The starting design is a 125-residue nanobody (VHH) directed at the major fimbrial subunit of Haemophilus influenzae. As modelled, it has no reliable position on that target.

Target sequence: DINTETSGKVTFFGKVVENTCKVKTEHKNLSVVLNDVGKNSLSTKVNTAMPTPFTITLQNCDPTTANGTANKANKVGLYFYSWKNVDKENNFTLKNEQTTADYATNVNIQLMESNGTKAISVVGKETEDFMHTNNNGVALNQTHPNNTHISGSTQLTTGTNELPLHFIAQYYATNKATAGKVQSSVDFQIAYE

Starting nanobody: DVQLVESGGGLVQPGGSLRLSCAASGFTISTNIMGWFRQAPGKEREFIGAIFWGGGVTYYAVSEKGRFTISRDNSKNTLYLQMNSLRPEDTAVYYCAAYKESFASLRRESNVAYWGQGTLVTVSS

A model of the two together, with the target as the first chain:
Amino acid sequence: DINTETSGKVTFFGKVVENTCKVKTEHKNLSVVLNDVGKNSLSTKVNTAMPTPFTITLQNCDPTTANGTANKANKVGLYFYSWKNVDKENNFTLKNEQTTADYATNVNIQLMESNGTKAISVVGKETEDFMHTNNNGVALNQTHPNNTHISGSTQLTTGTNELPLHFIAQYYATNKATAGKVQSSVDFQIAYE
Amino acid sequence: DVQLVESGGGLVQPGGSLRLSCAASGFTISTNIMGWFRQAPGKEREFIGAIFWGGGVTYYAVSEKGRFTISRDNSKNTLYLQMNSLRPEDTAVYYCAAYKESFASLRRESNVAYWGQGTLVTVSS
């Protein structure tokens, strides 16, 4: 028997906006160096240390050919994701991607909004990492902590061609940290709202 | 043009307190990372601490933990350094700094875009 128990429909919603933001070329492959930290500052789970600023600048966010504002976004930010480095068990921070003997253990990299108080949950490859809606486009209140999808959200204004988005990276202890090097990475994509 | 002007330096006795000011013109302090450095006689200029844009996150050199506080008044476009429990070793010229927008290391002078002229602090009995 073929019945509806083995089949279904997924409906997709979205919008193409007129905005044309680009990542500044110098920021497309950015390296951020955190200052060295003593392991005693990372001796207890959830300890943080060495807040370190970084900026990803967007350019050319105003469309040059659009008439009116009907399909222009109000805000822009970044969607941070990592297939390999997300640590879902430690507040969606970034794992140390190197595990050889000269690298630290029990320490991740946490990303923060520019105010330093709101953590960014990096999104992984699991489908639960994304917001889902029912057939009418209404979110299914099955909230997942990493379904916040836009970081650094900033009002789009006319005028200048540059829009700096500011963030903070810091060490994050997942347990009592050991001494060693730390390296991690994250991908990002421009996101409009 | 960008200008940073320090004030509030002077002579103070050990154990005393002093508040330095850095008035900025030609740019907005609240949208930039701002820092303080100092240079003691015969020594290299050293990083004291910084305050970030937005919510006012601060970062201090370990040796100065707890004695110095960086703040700003966005309405006056002015950066402050509150120094308490001063010691003769704190005698130095103190510099206000504004950082470039894209980098990681706050201790490196090459990451500073604009410097003030400096203000002298002398701690002696």

Every structure and outcome here comes from computational prediction, with nothing measured in an assay. Residues are numbered sequentially along each chain, not by an antibody scheme. Each candidate is made by editing the current lead, the best nanobody so far, and is compared with it.

## Candidate 1

W53→Q in CDR2 and S102→N in CDR3 are together expected to hurt. The nanobody is not placed reliably before or after, so contacts cannot explain the decline. The starting design remains the current lead.

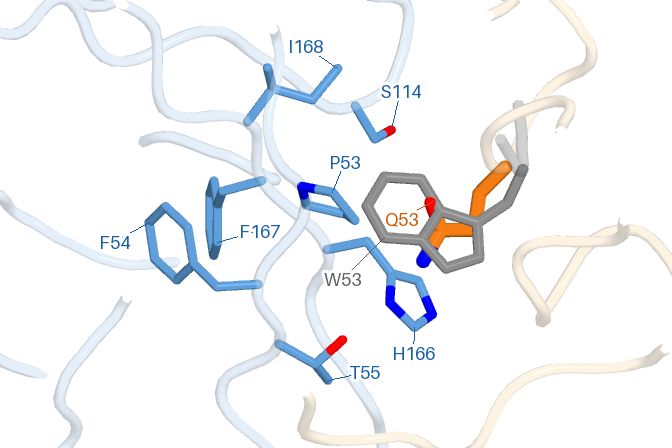
W53→Q near target P53, H166 and I168, with the old side chain gray, the new one orange and target residues blue. Throughout, dashed lines are the polar contacts of just the one model drawn; the discussion ignores those that don't recur across predictions.

## Candidate 2

F103→N in CDR3 is expected to help greatly. A defined pose emerges, with N103 lying against target L30 and hydrogen bonding to the backbone of target T55. A small amide may suit exposed backbone better than a phenyl ring, which cannot form such bonds. This becomes the current lead.

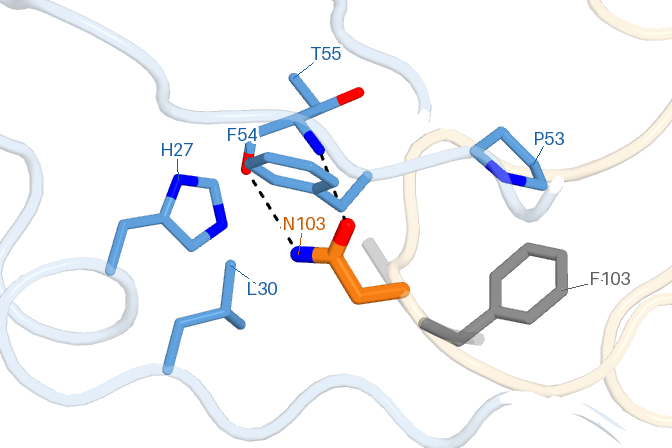
F103→N beside target L30, F54 and T55.

## Candidate 3

Combining V57→Y in CDR2 with R107→D in CDR3 is expected to help. The larger tyrosine keeps valine's contacts with target P51, G116 and I168 and also reaches N115. D107 hydrogen bonds to target N35, which arginine only grazed.

Elsewhere, binder W53 meets target I168, binder S105 bonds to the target N35 backbone, and binder Y59 trades its bond to N35 for packing on target P51. Neither edit can be credited alone, and both carry forward.

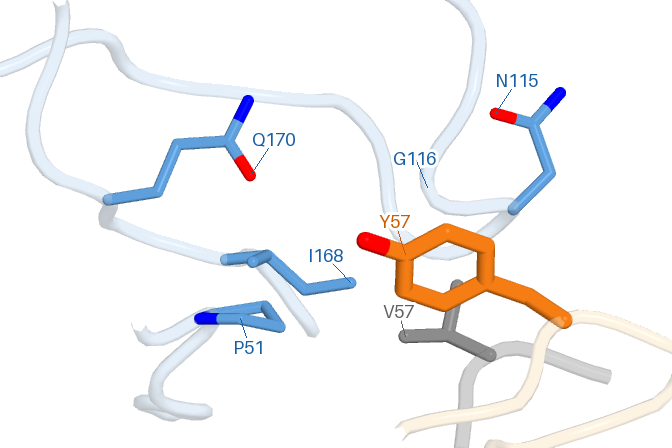
V57→Y among target P51, N115, G116 and I168.

## Candidate 4

Y57→L is expected to hurt. Leucine still touches target P51 and G116 but loses N115 and I168, suggesting that the ring spans this patch better. Binder S105 also loses its bond to the target N35 backbone, and new contacts from binder Y59 and E101 do not appear to compensate. Tyrosine stays.

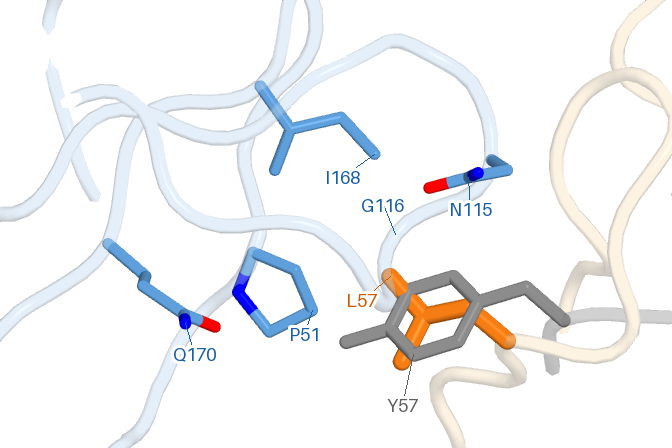
Y57→L with target P51, N115, G116 and I168.

## Candidate 5

The edit N103→P is expected to hurt. Proline rests on target P53, giving up asparagine's packing on L30 and F54 and its bond to the T55 backbone. Proline cannot donate a hydrogen bond, which plausibly matters beside a target strand. Asparagine is retained.

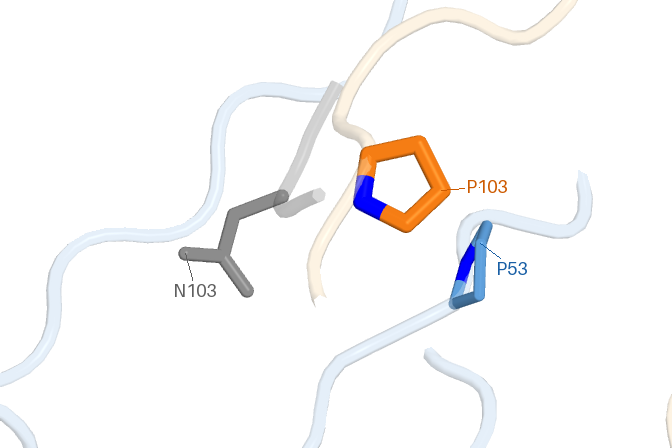
N103→P near target P53, with the old binder laid onto the new pose.

## Candidate 6

W53→H is expected to hurt badly. In the current lead, tryptophan lies against target P53, S114, H166, F167 and I168, whereas with histidine no dependable pose remains. The smaller, more polar ring probably cannot cover this largely nonpolar surface.

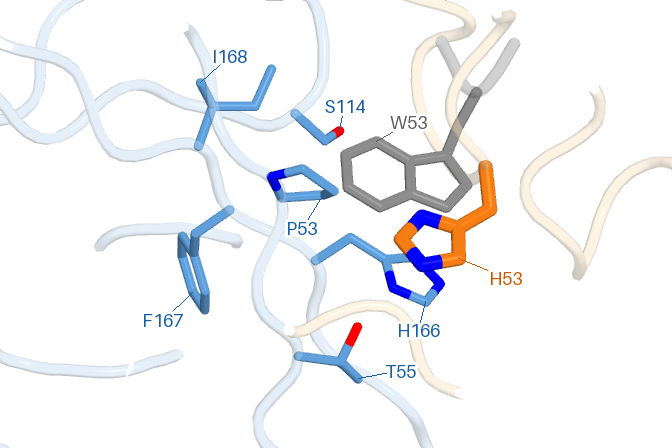
W53→H beside target P53, S114, H166, F167 and I168.

## Candidate 7

In CDR1, I33→Y is expected to hurt substantially. Either side chain contacts target P53, but with tyrosine present, binder W53 loses its packing on target P53, S114 and F167. The added bulk may push the tryptophan out of place, so that the cost falls on a neighbour.

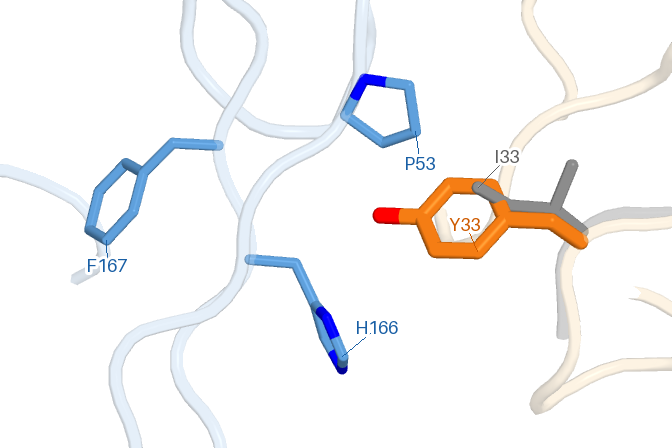
I33→Y near target P53, H166 and F167.

## Candidate 8

E101→N in CDR3 is expected to make little difference. Glutamate's packing on target T55 gives way to a glancing contact with target H166, and binder F52 and W53 lose some packing. The contacts do not explain why these losses are tolerated. The current lead keeps E101.

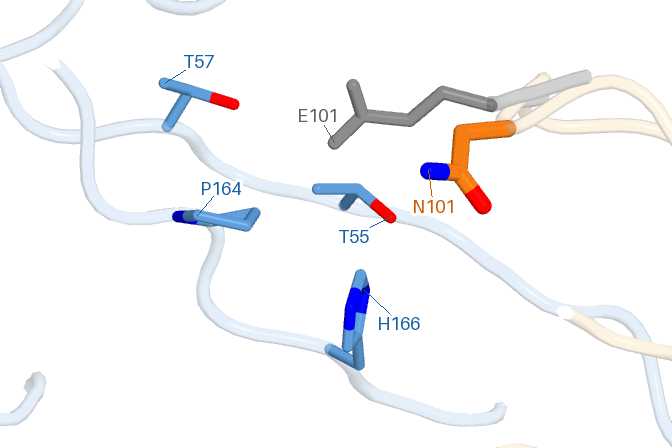
E101→N with target T55, T57, P164 and H166.

## Candidate 9

N103→S is expected to hurt. Serine only brushes target P53, without asparagine's contacts to L30, F54 and the T55 backbone, and binder F52, W53 and S105 lose contacts too. Polarity alone seems insufficient, as serine may be too short to reach the same partners.

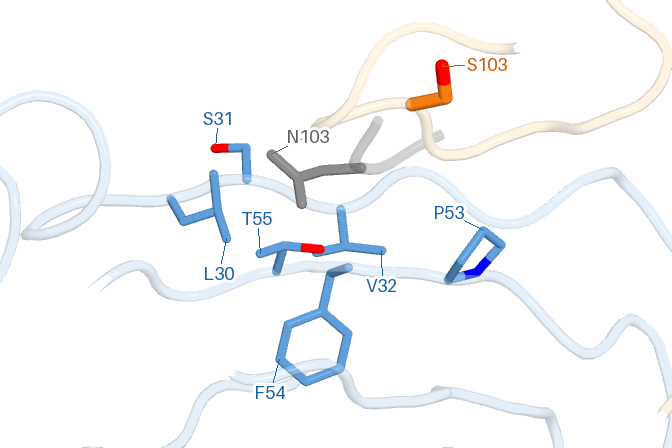
N103→S among target L30, P53, F54 and T55.

## Candidate 10

S102→A is expected neither to help nor to hurt. Where serine skims target P53 and F54, alanine packs against P53 and forms a backbone-to-backbone hydrogen bond with F54. Binder E101 and S105 gain bonds to target H27 and V33, respectively. These extra contacts bring no clear advantage, and the edit is not kept.

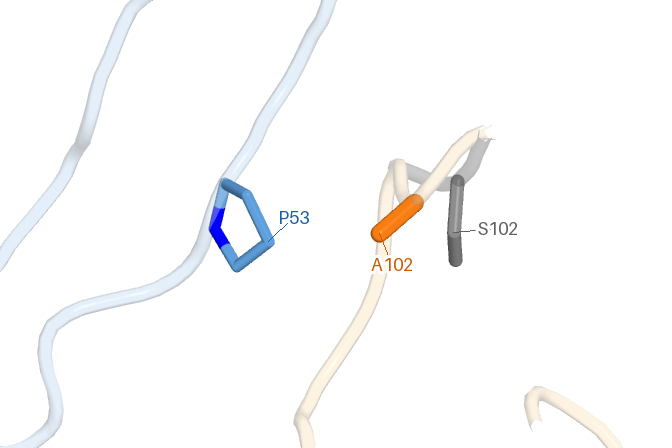
S102→A next to target P53.

## Candidate 11

S102→T is expected to help. Like serine, threonine only lightly touches target P53 and F54, while binder N103 and S105 lose their bonds to the backbones of target T55 and N35. The contacts therefore do not explain the gain. Threonine's branched side chain might steady the loop in a way that serine and alanine do not. This becomes the current lead.

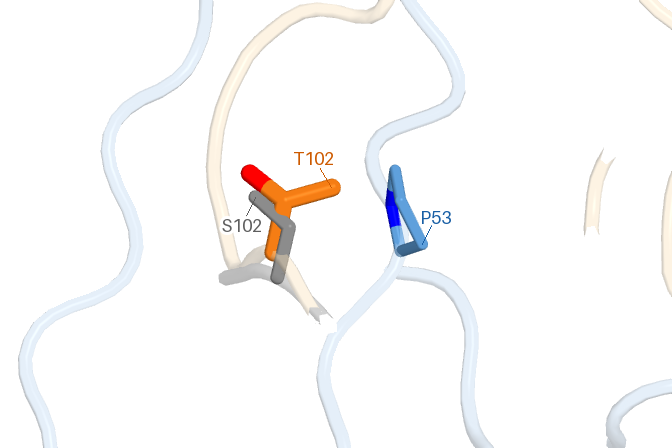
S102→T next to target P53.

## Candidate 12

Together, F52→W and W53→L in CDR2 are expected to hurt severely. In the current lead, F52 lies on target P51, P53 and I168, adjoining the surface covered by binder W53. With one residue enlarged and the other shrunk, the pose becomes uncertain. This candidate cannot separate their effects.

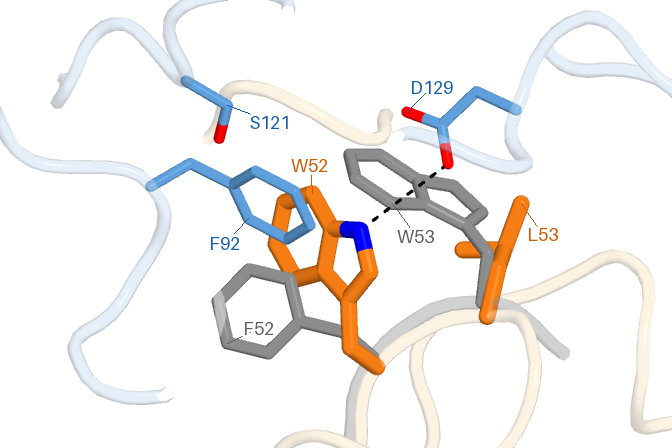
F52→W and W53→L with target F92, S121 and D129, the old binder laid onto the new pose.

## Candidate 13

A104→P in CDR3 is expected to hurt greatly. Alanine makes only faint contact with target V33, T52 and P53, yet proline leaves the nanobody without a reliable placement. Its ring restricts the backbone and removes an amide hydrogen, which may disturb the loop shape that presents the neighbouring residues.

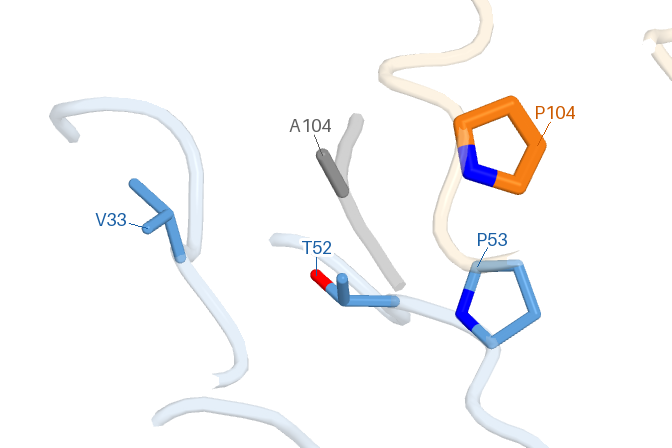
A104→P near target V33, T52 and P53.

## Candidate 14

D107→Q is expected to be roughly neutral. Both side chains hydrogen bond to target N35, suggesting that a negative charge is not required here. Added contacts, including binder Y59 on target M50 and binder N103 with the target T55 backbone, give no evident benefit. D107 stays.

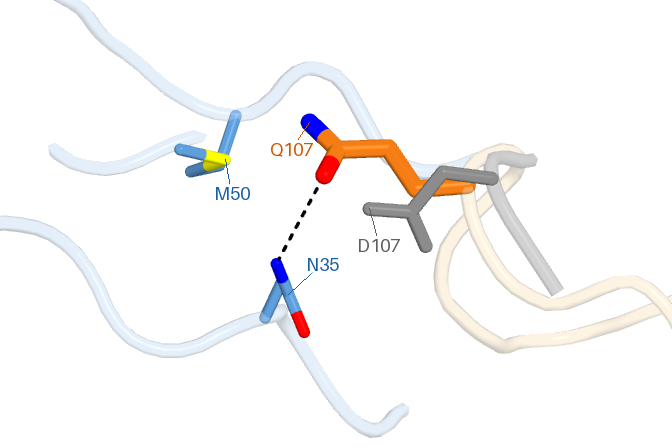
D107→Q beside target N35 and M50.

## Candidate 15

The CDR3 pair A104→V and S105→D is expected to hurt sharply. Beforehand, A104 sits close to the target and S105 both touches and hydrogen bonds to target N35. Afterwards there is no trustworthy pose. Added bulk at 104, new charge at 105, or both could be responsible.

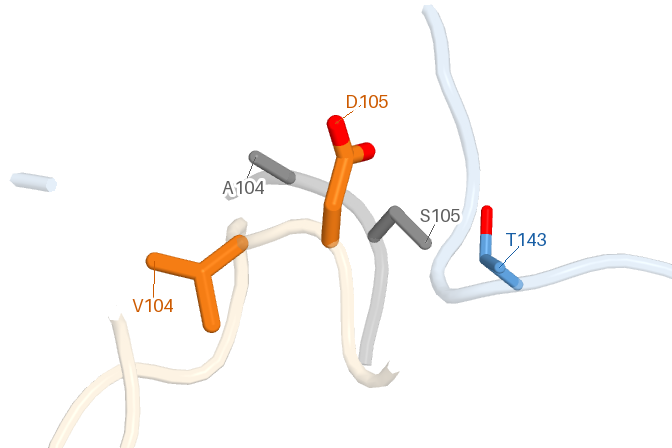
A104→V and S105→D with target T143, the old binder laid onto the new pose.

## Candidate 16

On its own, W53→L is expected to hurt badly. The pose that sets tryptophan against target P53, S114, H166, F167 and I168 is no longer predicted with confidence. Since nonpolar leucine and aromatic histidine both fare poorly, the breadth of the indole ring is probably what matters.

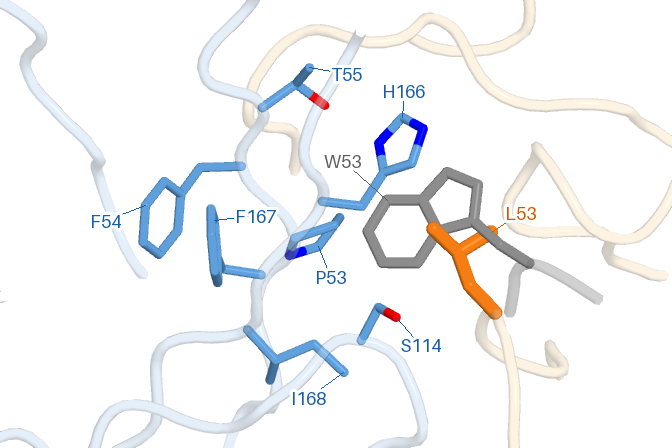
W53→L among target P53, S114, H166, F167 and I168.

## Candidate 17

F52→L is expected to hurt a great deal. Leucine keeps target I168 but loses P51 and P53. Binder W53 also comes off target F167, and binder Y57 off target I168. New hydrogen bonds from binder E101 and N103 to target T55 do not rescue the design, suggesting that the phenyl ring supports the wider aromatic cluster.

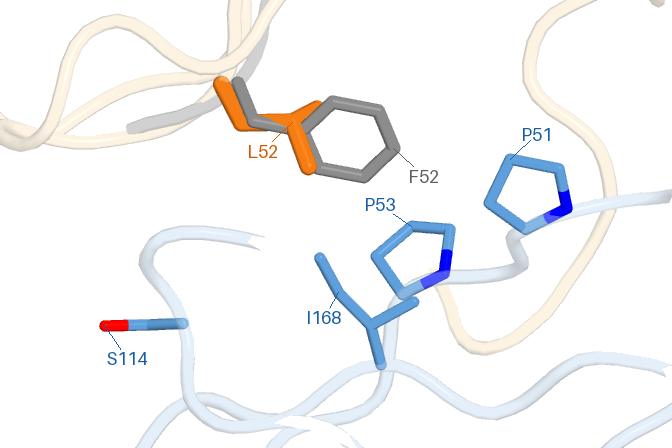
F52→L with target P51, P53, S114 and I168.

## Candidate 18

Pairing F52→I with N103→F is expected to hurt severely. In the current lead, F52 covers target P51, P53 and I168. N103 rests on target V32 and F54, bonds to the S31 backbone and pairs its own backbone with that of V33. The edited nanobody has no settled pose. Earlier candidates cast suspicion on both edits, but their shares are unknown.

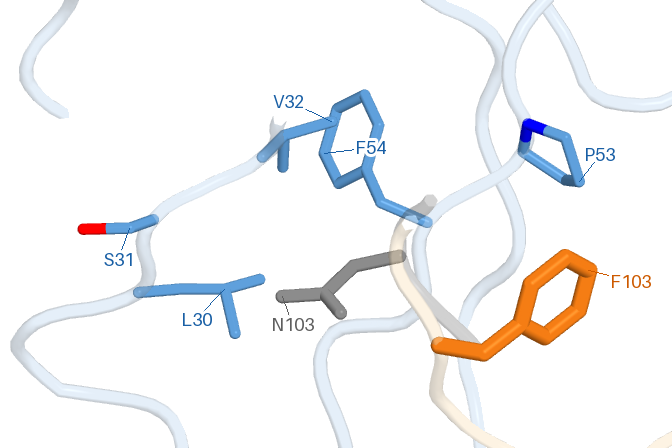
N103→F near target S31, V32 and F54.

## Candidate 19

W53→S with S105→F is expected to hurt greatly. One edit removes the broad ring lying on target P53, H166 and their neighbours, and the other replaces a small hydrogen-bonding partner of target N35 with a bulky nonpolar group. No reliable pose results. Losing tryptophan could be enough, so the effect of F105 remains unresolved.

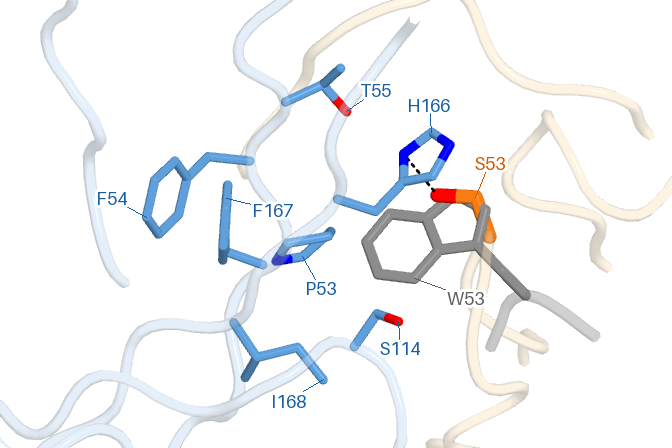
W53→S beside target P53, S114, H166 and I168.

## The resulting design

The best design overall is candidate 11, which carries V57→Y, S102→T, F103→N and R107→D. It is predicted to be far better than the start, although its modelled interface is only moderately confident.

Final sequence: DVQLVESGGGLVQPGGSLRLSCAASGFTISTNIMGWFRQAPGKEREFIGAIFWGGGYTYYAVSEKGRFTISRDNSKNTLYLQMNSLRPEDTAVYYCAAYKETNASLDRESNVAYWGQGTLVTVSS

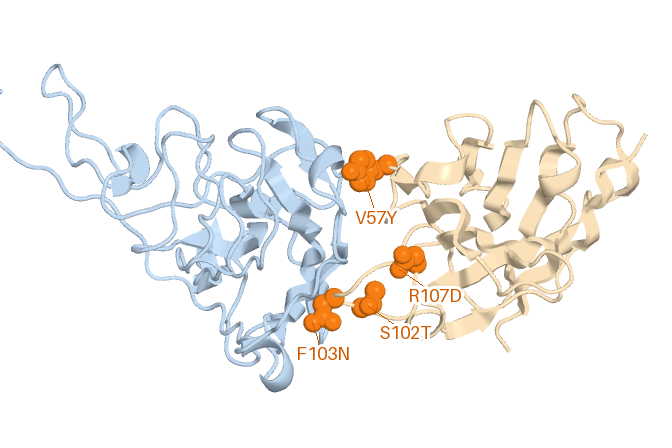
The whole final complex, with the target pale blue, the binder pale orange and side chains that differ from the start as orange spheres.

The predictions favor an aromatic CDR2 over the target surface formed by P51, P53, S114 to G116 and H166 to I168. On the binder, this means phenylalanine at 52, tryptophan at 53 and tyrosine at 57, with leucine an inadequate substitute at each. Binder I33, Y59 and L106 add packing on the target's prolines.

In CDR3 they favor polar residues along the target's S31 to N35 loop and the nearby strand. Asparagine is preferred at binder position 103 and threonine at 102, the latter for reasons the contacts leave unclear. Binder S105, D107 and R108 hydrogen bond to target N35, and binder E101 to target H27. There is some latitude, since glutamine at 107 and asparagine at 101 do about as well.

The predictions argue against shrinking the CDR2 aromatics, enlarging binder I33 to tyrosine, placing proline at 103 or 104, and using phenylalanine or serine at 103. They also favor preserving the aromatic packing over gaining hydrogen bonds at its expense.